# Shaping a minibinder against Psb28

The target was Psb28, a photosystem II protein from the cyanobacterium Synechococcus sp. Its binding site combined a helix face, a neighboring strand and the segment following the helix.

Target sequence: MSKAAIQFFRGVNEPVVPDIRLTRSRDGRTGQATFRFEQPAAIAPETMGDITGMWMVDEEGEMVTREVNGKFVNGTASALEAVYSWKSEQDFERFMRFAQRYADANGLGYSQSQDSDQTEGADNQQA

Starting 90-residue minibinder: MSLNEKYYLIEGFYWFLENNELIEIPILDKTLSSEKEVEEAKKEFEEKMLKIVKENPDRTLTFLAEVEEVVGGKAKLVSYISAIQKKKKQ

Folding the sequences together gives this model.
Amino acid sequence: MSKAAIQFFRGVNEPVVPDIRLTRSRDGRTGQATFRFEQPAAIAPETMGDITGMWMVDEEGEMVTREVNGKFVNGTASALEAVYSWKSEQDFERFMRFAQRYADANGLGYSQSQDSDQTEGADNQQA
Amino acid sequence: MSLNEKYYLIEGFYWFLENNELIEIPILDKTLSSEKEVEEAKKEFEEKMLKIVKENPDRTLTFLAEVEEVVGGKAKLVSYISAIQKKKKQ
Repeated sequence: MSKAAIQFFRGVNEPVVPDIRLTRSRDGRTGQATFRFEQPAAIAPETMGDITGMWMVDEEGEMVTREVNGKFVNGTASALEAVYSWKSEQDFERFMRFAQRYADANGLGYSQSQDSDQTEGADNQQA
Repeated sequence: MSLNEKYYLIEGFYWFLENNELIEIPILDKTLSSEKEVEEAKKEFEEKMLKIVKENPDRTLTFLAEVEEVVGGKAKLVSYISAIQKKKKQ
């Protein structure tokens, strides 16, 4: 099965499905996708120190981001966040084909808008 | 015409794959003059999104609408709606 997959270790599919949020510049040339994984398999203590990136793999090949950050509680990682940024319409379209294939194969949740002067970014806002 | 007035722009799209090609469909593109109009436009986008989801139950769809505030010809993103609708699996 050559399904779209996410790997933190080359050749090892991450079974936990992330929440994905998207933004894009008005001219369509730049933007980013933010992935949040709760309790991913990759975060296991014996393997966590080996994470150097996140690979997005499908039938067209692979994309990688090195912007992968752990969220720690008492020295134990509980979540991973990854950010993939693009700087061209071609890269946006390539990412979107991956995202569509990944959603179709694995199921994804929704992201909703935030009403502020800028994107919601630094911290969760309490009502 | 006031060149220095504050106004807003909203653009909304959805995407899907067909025969391994990404298809982009614009569904909203408006110039708006107030925060009230921005809220109305966001509601319009959400209504269109729900209709499109209902009409395409077997398709994975990605939606994005972005609102920019423009002052003196300079734009910044101030609000957005982002959603990915997965098809129902059995």

The target's helix presented Phe92, Met96 and Gln100 to the starting binder, its strand Leu22 and Arg24, and nearby loops Arg26 and Tyr110. All structures here were modeled, and the effects on binding are estimates that no experiment has tested.

Each design was compared with the parent sequence, meaning the best one so far. Mutated positions belong to the binder, and their contact partners to the target.

## 1. Leu17Tyr + Leu61Ser + Glu68Trp

Leu17 rested against Arg97 and Gln100, Leu61 grazed Gln100, and Glu68 formed a salt bridge with Arg26. The mutations were predicted to destabilize the complex and were dropped. Tyr17 added helix contacts, but Trp68 could only pack against Arg26, and binder Trp15 lost its backbone hydrogen bond to Gln100. The polar losses may have outweighed the extra packing.

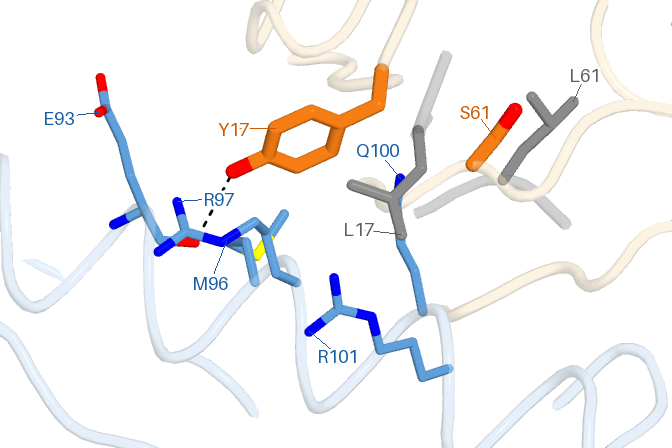
Leu17Tyr and Leu61Ser near Arg97 and Gln100, with old side chains gray, new ones orange and target residues blue. Each close-up shows one of several predicted models, with close polar atoms joined by dashes; the text goes by what most predictions agree on, which may be fewer bonds.

## 2. Thr62Ile + Lys76Arg + Ser82Ala

Thr62 touched Met96 and hydrogen-bonded to Gln100, Ser82 bonded to Leu22's backbone, and Lys76 had no lasting partner. Predicted stability was essentially unchanged, so the parent sequence stayed. Ile62 lay against Met96, Ala99 and Gln100, while Ala82 paired backbones with Ser113, perhaps offsetting the lost hydroxyl bonds.

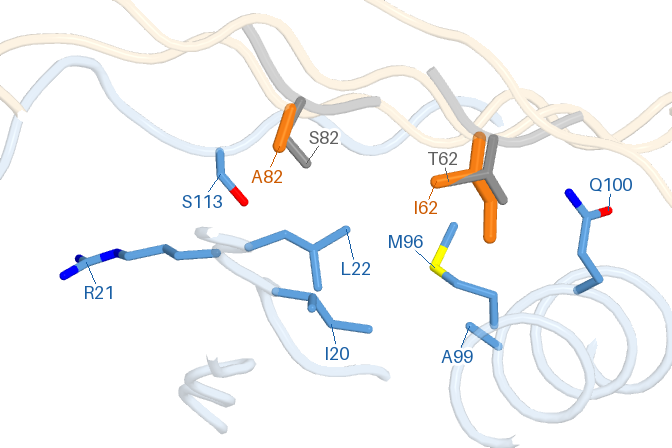
Ser82Ala and Thr62Ile with target Leu22, Met96, Ala99 and Ser113.

## 3. Thr62Ile + Gln85Pro

Thr62 met Met96 and Gln100, while loop residue Gln85 leaned on Tyr110. This pair also left predicted stability about level and was not kept. Ile62 again reached Ala99, but Pro85 only brushed the target, and binder Leu9 and Glu11 lost Arg26. Gains and losses plausibly canceled.

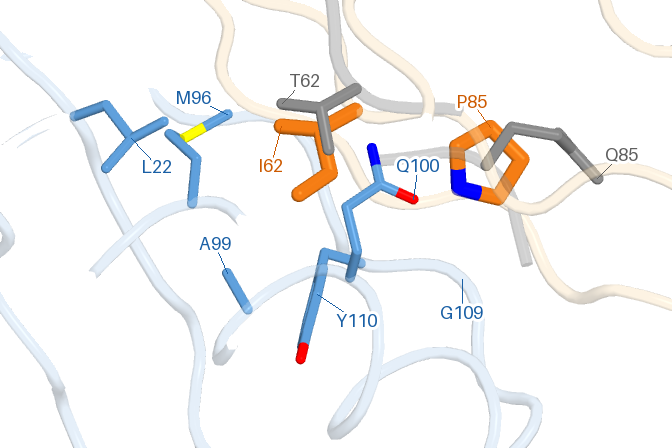
Thr62Ile and Gln85Pro with target Met96, Ala99 and Tyr110.

## 4. Glu66Gln + Lys76Arg + Gln85Pro

Glu66, on the third strand, bonded to Arg24's backbone; Lys76 lacked a steady partner, and Gln85 touched Tyr110. The combination was predicted to stabilize the complex and became the parent sequence. Gln66 kept the bond, which needs no charge, and packed against Thr23. Arg76 and Pro85 made only glancing contacts, but no mutation's contribution was isolated.

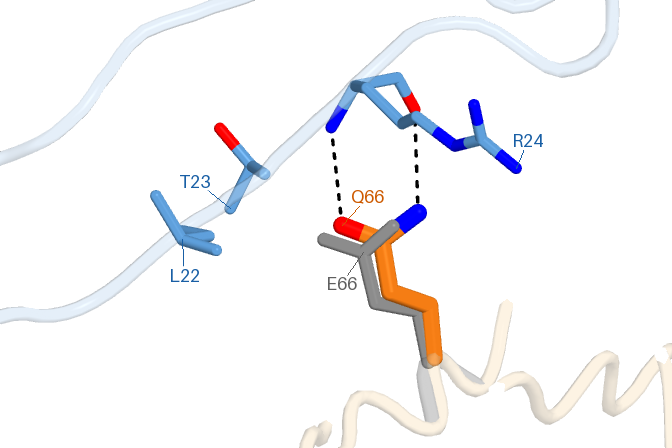
Glu66Gln beside target Thr23 and Arg24, with the old binder overlaid on the new pose.

## 5. Thr60Tyr + Leu64Met + Lys86Ser

Thr60 hydrogen-bonded to Asp104, Leu64 touched Leu22, and Lys86 paired backbones with Gly109. The prediction was a destabilized complex. All three replacements found additional partners, yet the binder shifted, breaking bonds from its Trp15 to Gln100 and its Asn20 to Arg101. Accommodating tyrosine and methionine may have disturbed the fit along the helix.

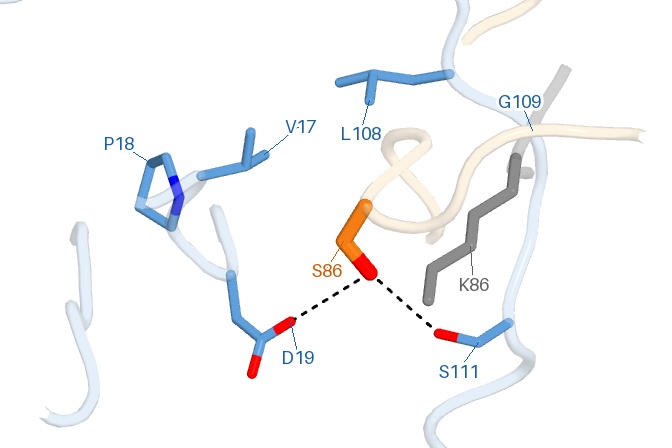
Lys86Ser near target Asp19, Gly109 and Ser111.

## 6. Glu11Arg + Trp15Phe + Ser82Arg

Trp15 covered Phe92 and Met96, whereas Glu11 skimmed Arg26 and Ser82 the target strand. Little change in stability was predicted, and the parent sequence remained. Arg11 bonded to Arg26's backbone, and Arg82 gained a salt bridge to Asp19, possibly offset by repulsion from Arg21. Phe15 preserved tryptophan's contacts, suggesting that a smaller ring sufficed.

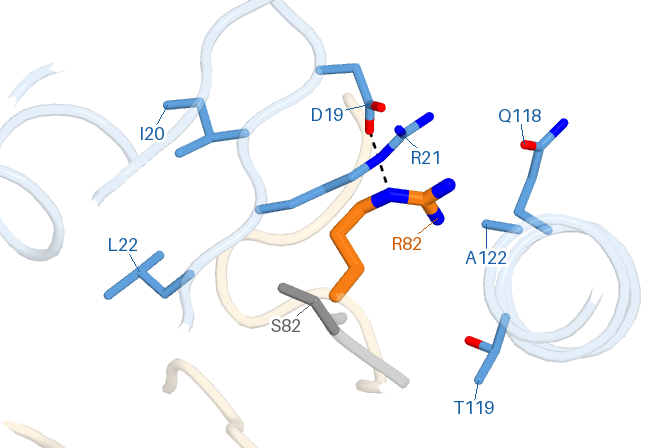
Ser82Arg near target Asp19 and Arg21.

## 7. Lys54Tyr + Tyr80His

Lys54, in the binder's helix, had no regular partner; Tyr80, on the fourth strand, lay against Arg21. These mutations were predicted to destabilize the complex severely. Tyr54 stayed unengaged and His80 bonded to Gln125. The binder shifted and lost polar links to Arg24 and Arg101, a likely part of the cost.

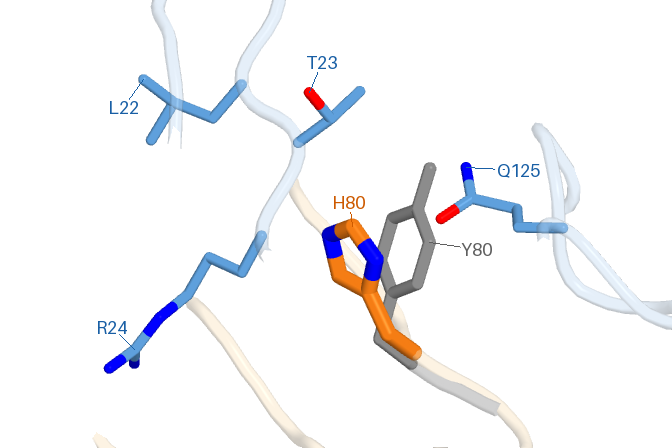
Tyr80His with target Arg24 and Gln125.

## 8. Glu11Gln + Thr62Tyr + Pro85Gln

Thr62 sat against Met96 and Gln100, while Glu11 and Pro85 lightly touched target loops. Strong destabilization was predicted, with a different binding arrangement. Tyr62 met Gln100 and Ala103, Gln11 touched Arg26, and Gln85 grazed Asp123. Tyrosine was possibly too bulky for the space beside Met96.

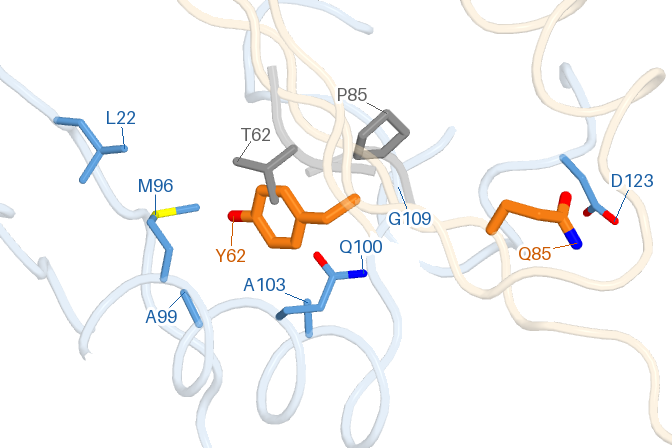
Thr62Tyr and Pro85Gln with target Gln100, Ala103 and Asp123.

## 9. Trp15Asp + Thr62Val + Lys87Tyr

Trp15 covered Phe92 and Met96, Thr62 bonded to Gln100, and Lys87 skimmed the helix end. The complex was predicted to be greatly destabilized. Asp15 lost Phe92, Val62 packed without the hydrogen bond, and Tyr87 found no steady partner. Placing a carboxylate against a hydrophobic patch was probably costly.

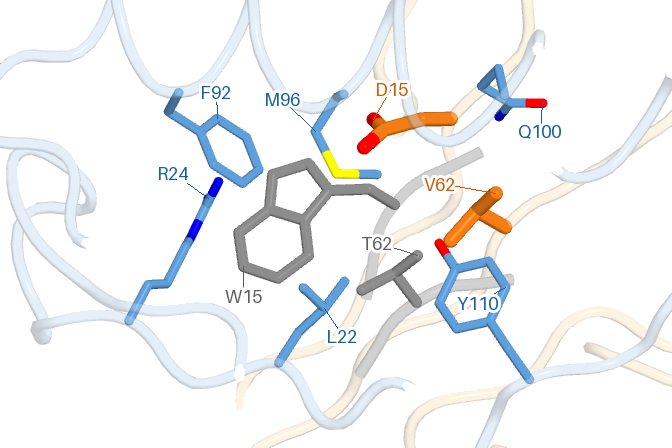
Trp15Asp and Thr62Val with target Phe92, Met96 and Gln100.

## 10. Glu11Arg + Gln66His

Glu11 scarcely reached Arg26, while Gln66 touched Thr23 and bonded to Arg24's backbone. The pair was predicted to destabilize the complex. Arg11 was unengaged, and His66 lay against Arg24 without the bond. Its ring may have been unable to reproduce glutamine's hydrogen-bonding geometry.

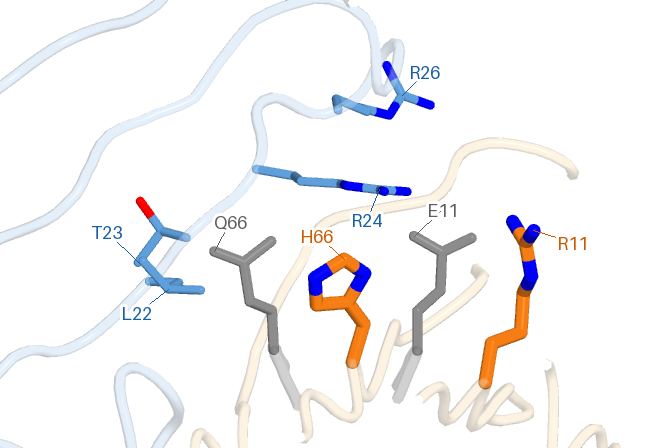
Gln66His and Glu11Arg near target Thr23, Arg24 and Arg26.

## 11. Trp15Ser + Glu24Gln + Lys89Leu

Trp15 rested on Phe92 and Met96, binder Glu24 formed a salt bridge with target Arg24, and Lys89 had no steady contact. A large destabilization was predicted. The binder could not be placed reliably, so its new contacts were unknown. Removing both the ring and the charge may have eliminated two anchors.

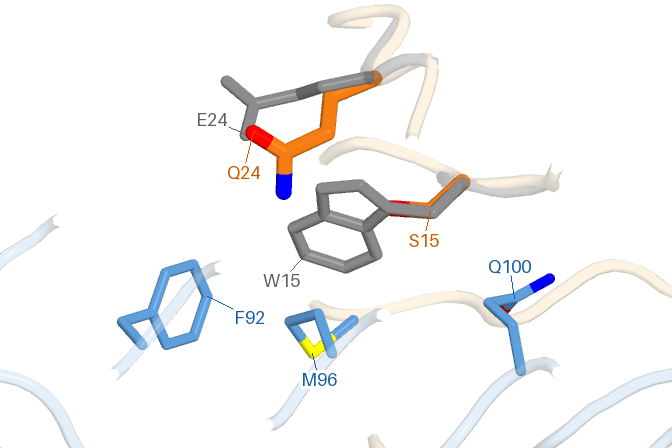
Trp15Ser and Glu24Gln with target Phe92, Met96 and Gln100.

## 12. Val53Tyr + Tyr80Asn

Val53, in the binder's helix, touched Tyr110, and Tyr80 touched Arg21. Predicted stability hardly moved, and neither mutation was retained. Tyr53 kept Tyr110, while Asn80 paired backbones with Asp115 in a shifted pose. A ring at position 80 therefore seemed dispensable in this setting.

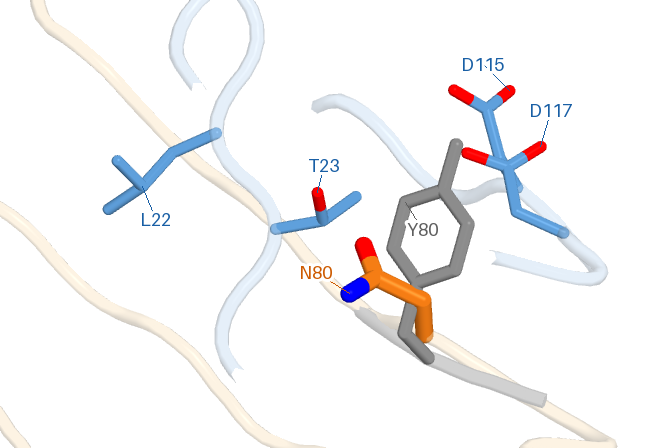
Tyr80Asn near target Thr23 and Asp115.

## 13. Glu46Gln + Leu61Asn + Lys86Glu

Glu46 brushed Ser116, Leu61 grazed Gln100, and Lys86 paired backbones with Gly109. Together the changes were predicted to destabilize the complex. Gln46 bonded to Gln112, and Asn61 remained peripheral. Glu86 kept its backbone bond and added one to Ser111, but approached Asp19, where like charges probably repelled.

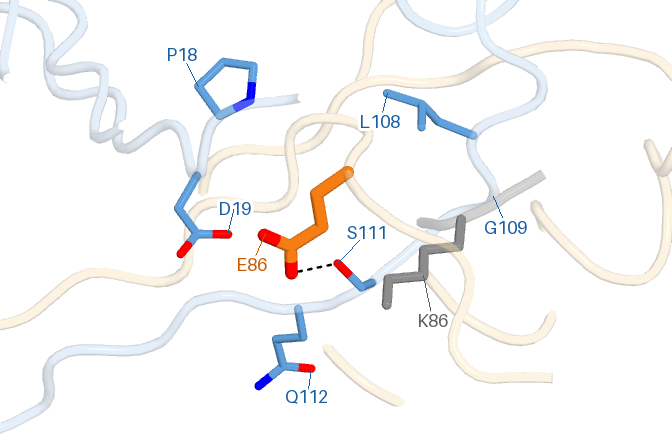
Lys86Glu near target Asp19, Gly109 and Ser111.

## 14. Phe13Asp + Gln66Ser

Phe13 lightly touched Arg24, and Gln66 engaged Thr23 and Arg24's backbone. Destabilization was predicted. Neither replacement held a steady contact, and the binder's salt bridges to Arg24 and Arg26 disappeared. Serine was probably too short to span the gap that glutamine had bridged.

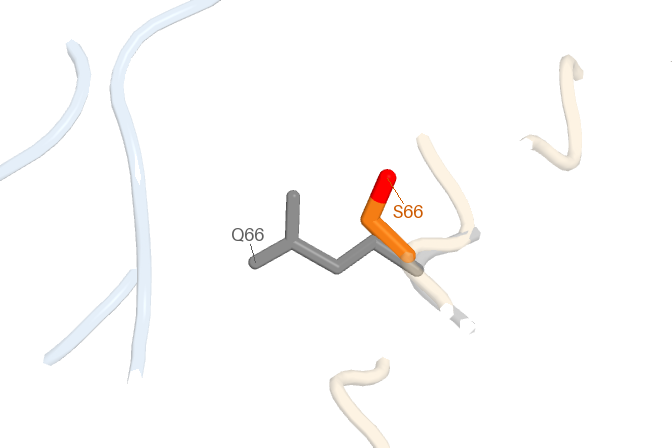
Gln66Ser, with no target residue near enough to draw.

## 15. Trp15Tyr + Thr62Ile

Trp15 covered Phe92 and Met96, while Thr62 touched Met96 and bonded to Gln100. This design was predicted to stabilize the complex and became the parent sequence. Tyr15 preserved the packing and hydrogen-bonded to Arg24, and Ile62 extended the nonpolar contact to Ala99. Since Thr62Ile had appeared in two neutral designs, the benefit may have come from tyrosine or from the pairing.

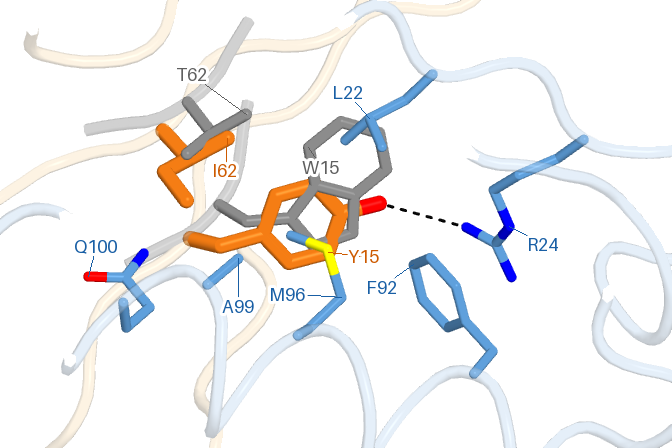
Trp15Tyr and Thr62Ile with target Arg24, Phe92, Met96 and Ala99.

## 16. Leu61Asn + Ile62Ser + Gln66Val

Leu61's backbone bonded to Tyr110, Ile62 covered Met96, Ala99 and Gln100, and Gln66 bonded to Arg24's backbone. The mutations were predicted to destabilize the complex sharply. Asn61 and Val66 touched their partners without those bonds, and Ser62 made only a hydrogen bond to Gln100. The hold on both helix and strand probably suffered.

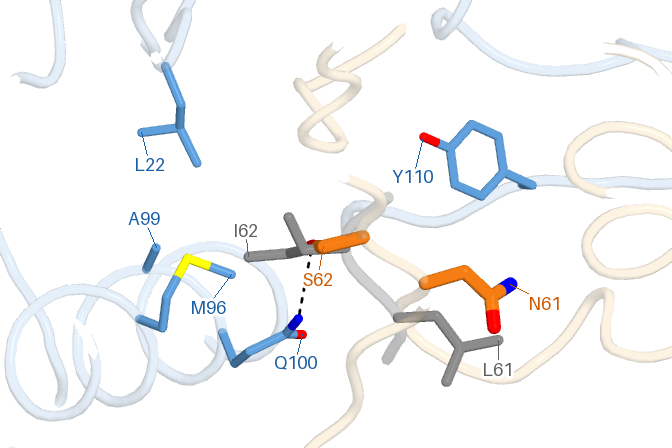
Ile62Ser and Leu61Asn with target Met96, Gln100 and Tyr110.

## 17. Phe16His + Lys86His

Phe16 grazed Gln100, while Lys86 now formed a salt bridge with Asp19 besides its Gly109 bond. The predicted destabilization was large. His16 remained marginal, but His86 exchanged both partners for others, including Gly107 and Ser113. Mostly uncharged histidine was likely a poor substitute for lysine near Asp19.

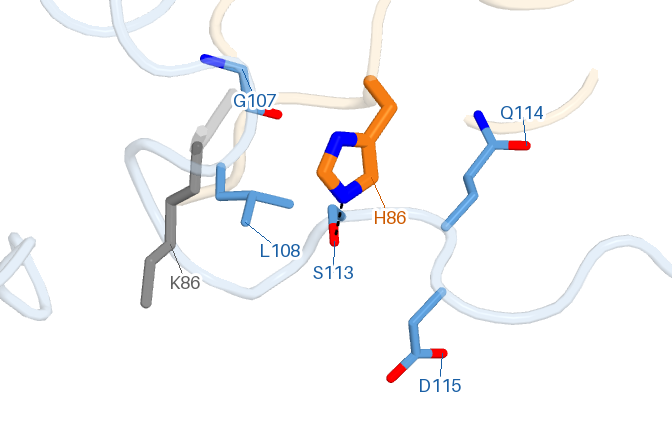
Lys86His with target Gly107, Leu108 and Ser113.

## 18. Val53Ile + Ala83Val

Val53 leaned on Tyr110, and Ala83 had no consistent partner. The predicted effect was neutral, leaving the parent sequence in place. Both replacements touched Tyr110, but binder Leu61 lost its backbone bond to that residue, perhaps canceling the added packing.

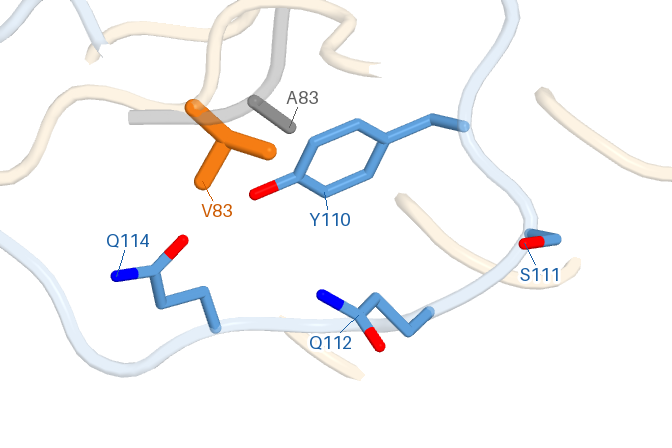
Ala83Val beside target Tyr110.

## 19. Phe16Tyr + Ser33Lys + Ser82Ala

Phe16 brushed Gln100, loop residue Ser33 was unengaged, and Ser82 skimmed Ile20 through Leu22. The set was predicted to stabilize the complex and was kept. Ala82 settled against Leu22, a plausible match for its methyl group, and paired backbones with Asp117. Tyr16 and Lys33 gained no contacts, so any contribution from them went unexplained.

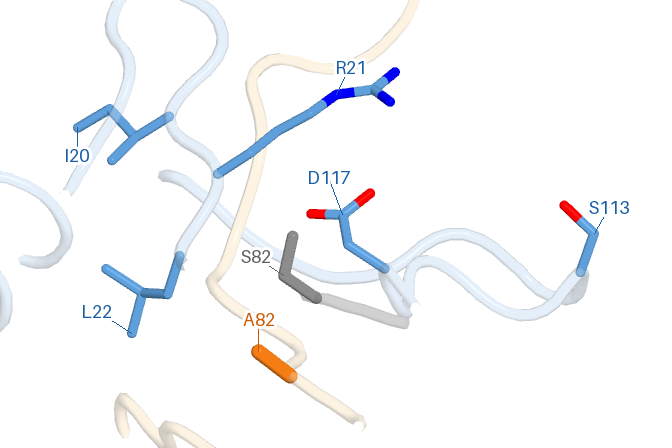
Ser82Ala near target Leu22 and Asp117.

## The resulting binder

Design 19 was the best overall, carrying Trp15Tyr + Phe16Tyr + Ser33Lys + Thr62Ile + Glu66Gln + Lys76Arg + Ser82Ala + Gln85Pro. Its complex was predicted to be far more stable than the starting one, with moderate confidence in the modeled interface.

Final sequence: MSLNEKYYLIEGFYYYLENNELIEIPILDKTLKSEKEVEEAKKEFEEKMLKIVKENPDRTLIFLAQVEEVVGGKARLVSYIAAIPKKKKQ

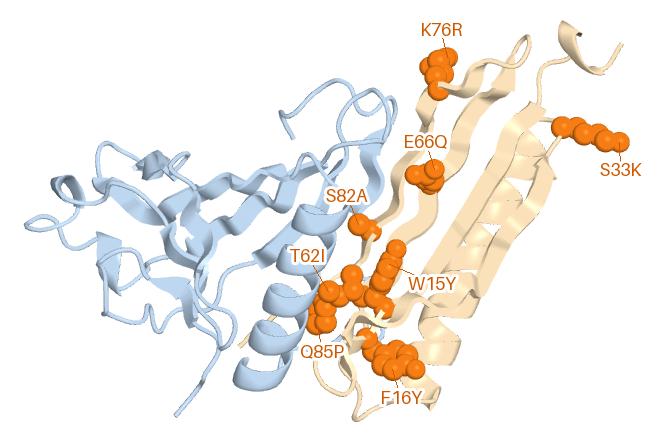
The final complex, with the target pale blue, the binder pale orange and mutated side chains as orange spheres.

## What Psb28 wants from a binder

Because mutations came in groups, individual preferences remain inferences. Against the target helix, the predictions favored an aromatic residue at binder position 15 over Phe92 and Met96, best as tyrosine alongside isoleucine at 62. Binder Leu17 and Leu22 extended this packing, and Asn20 added hydrogen bonds.

Elsewhere they favored alanine at 82 against target Leu22, proline at 85 beside Tyr110, and lysine at 86 near acidic Asp19 and Asp117. Glutamine was preferred at 66, although its bond to Arg24 was absent from the final interface.

The predictions argued against small polar residues at 15, tyrosine or serine at 62, histidine, serine or valine at 66, and losing the positive charge at 86. New contacts often failed to help when established ones were lost in exchange.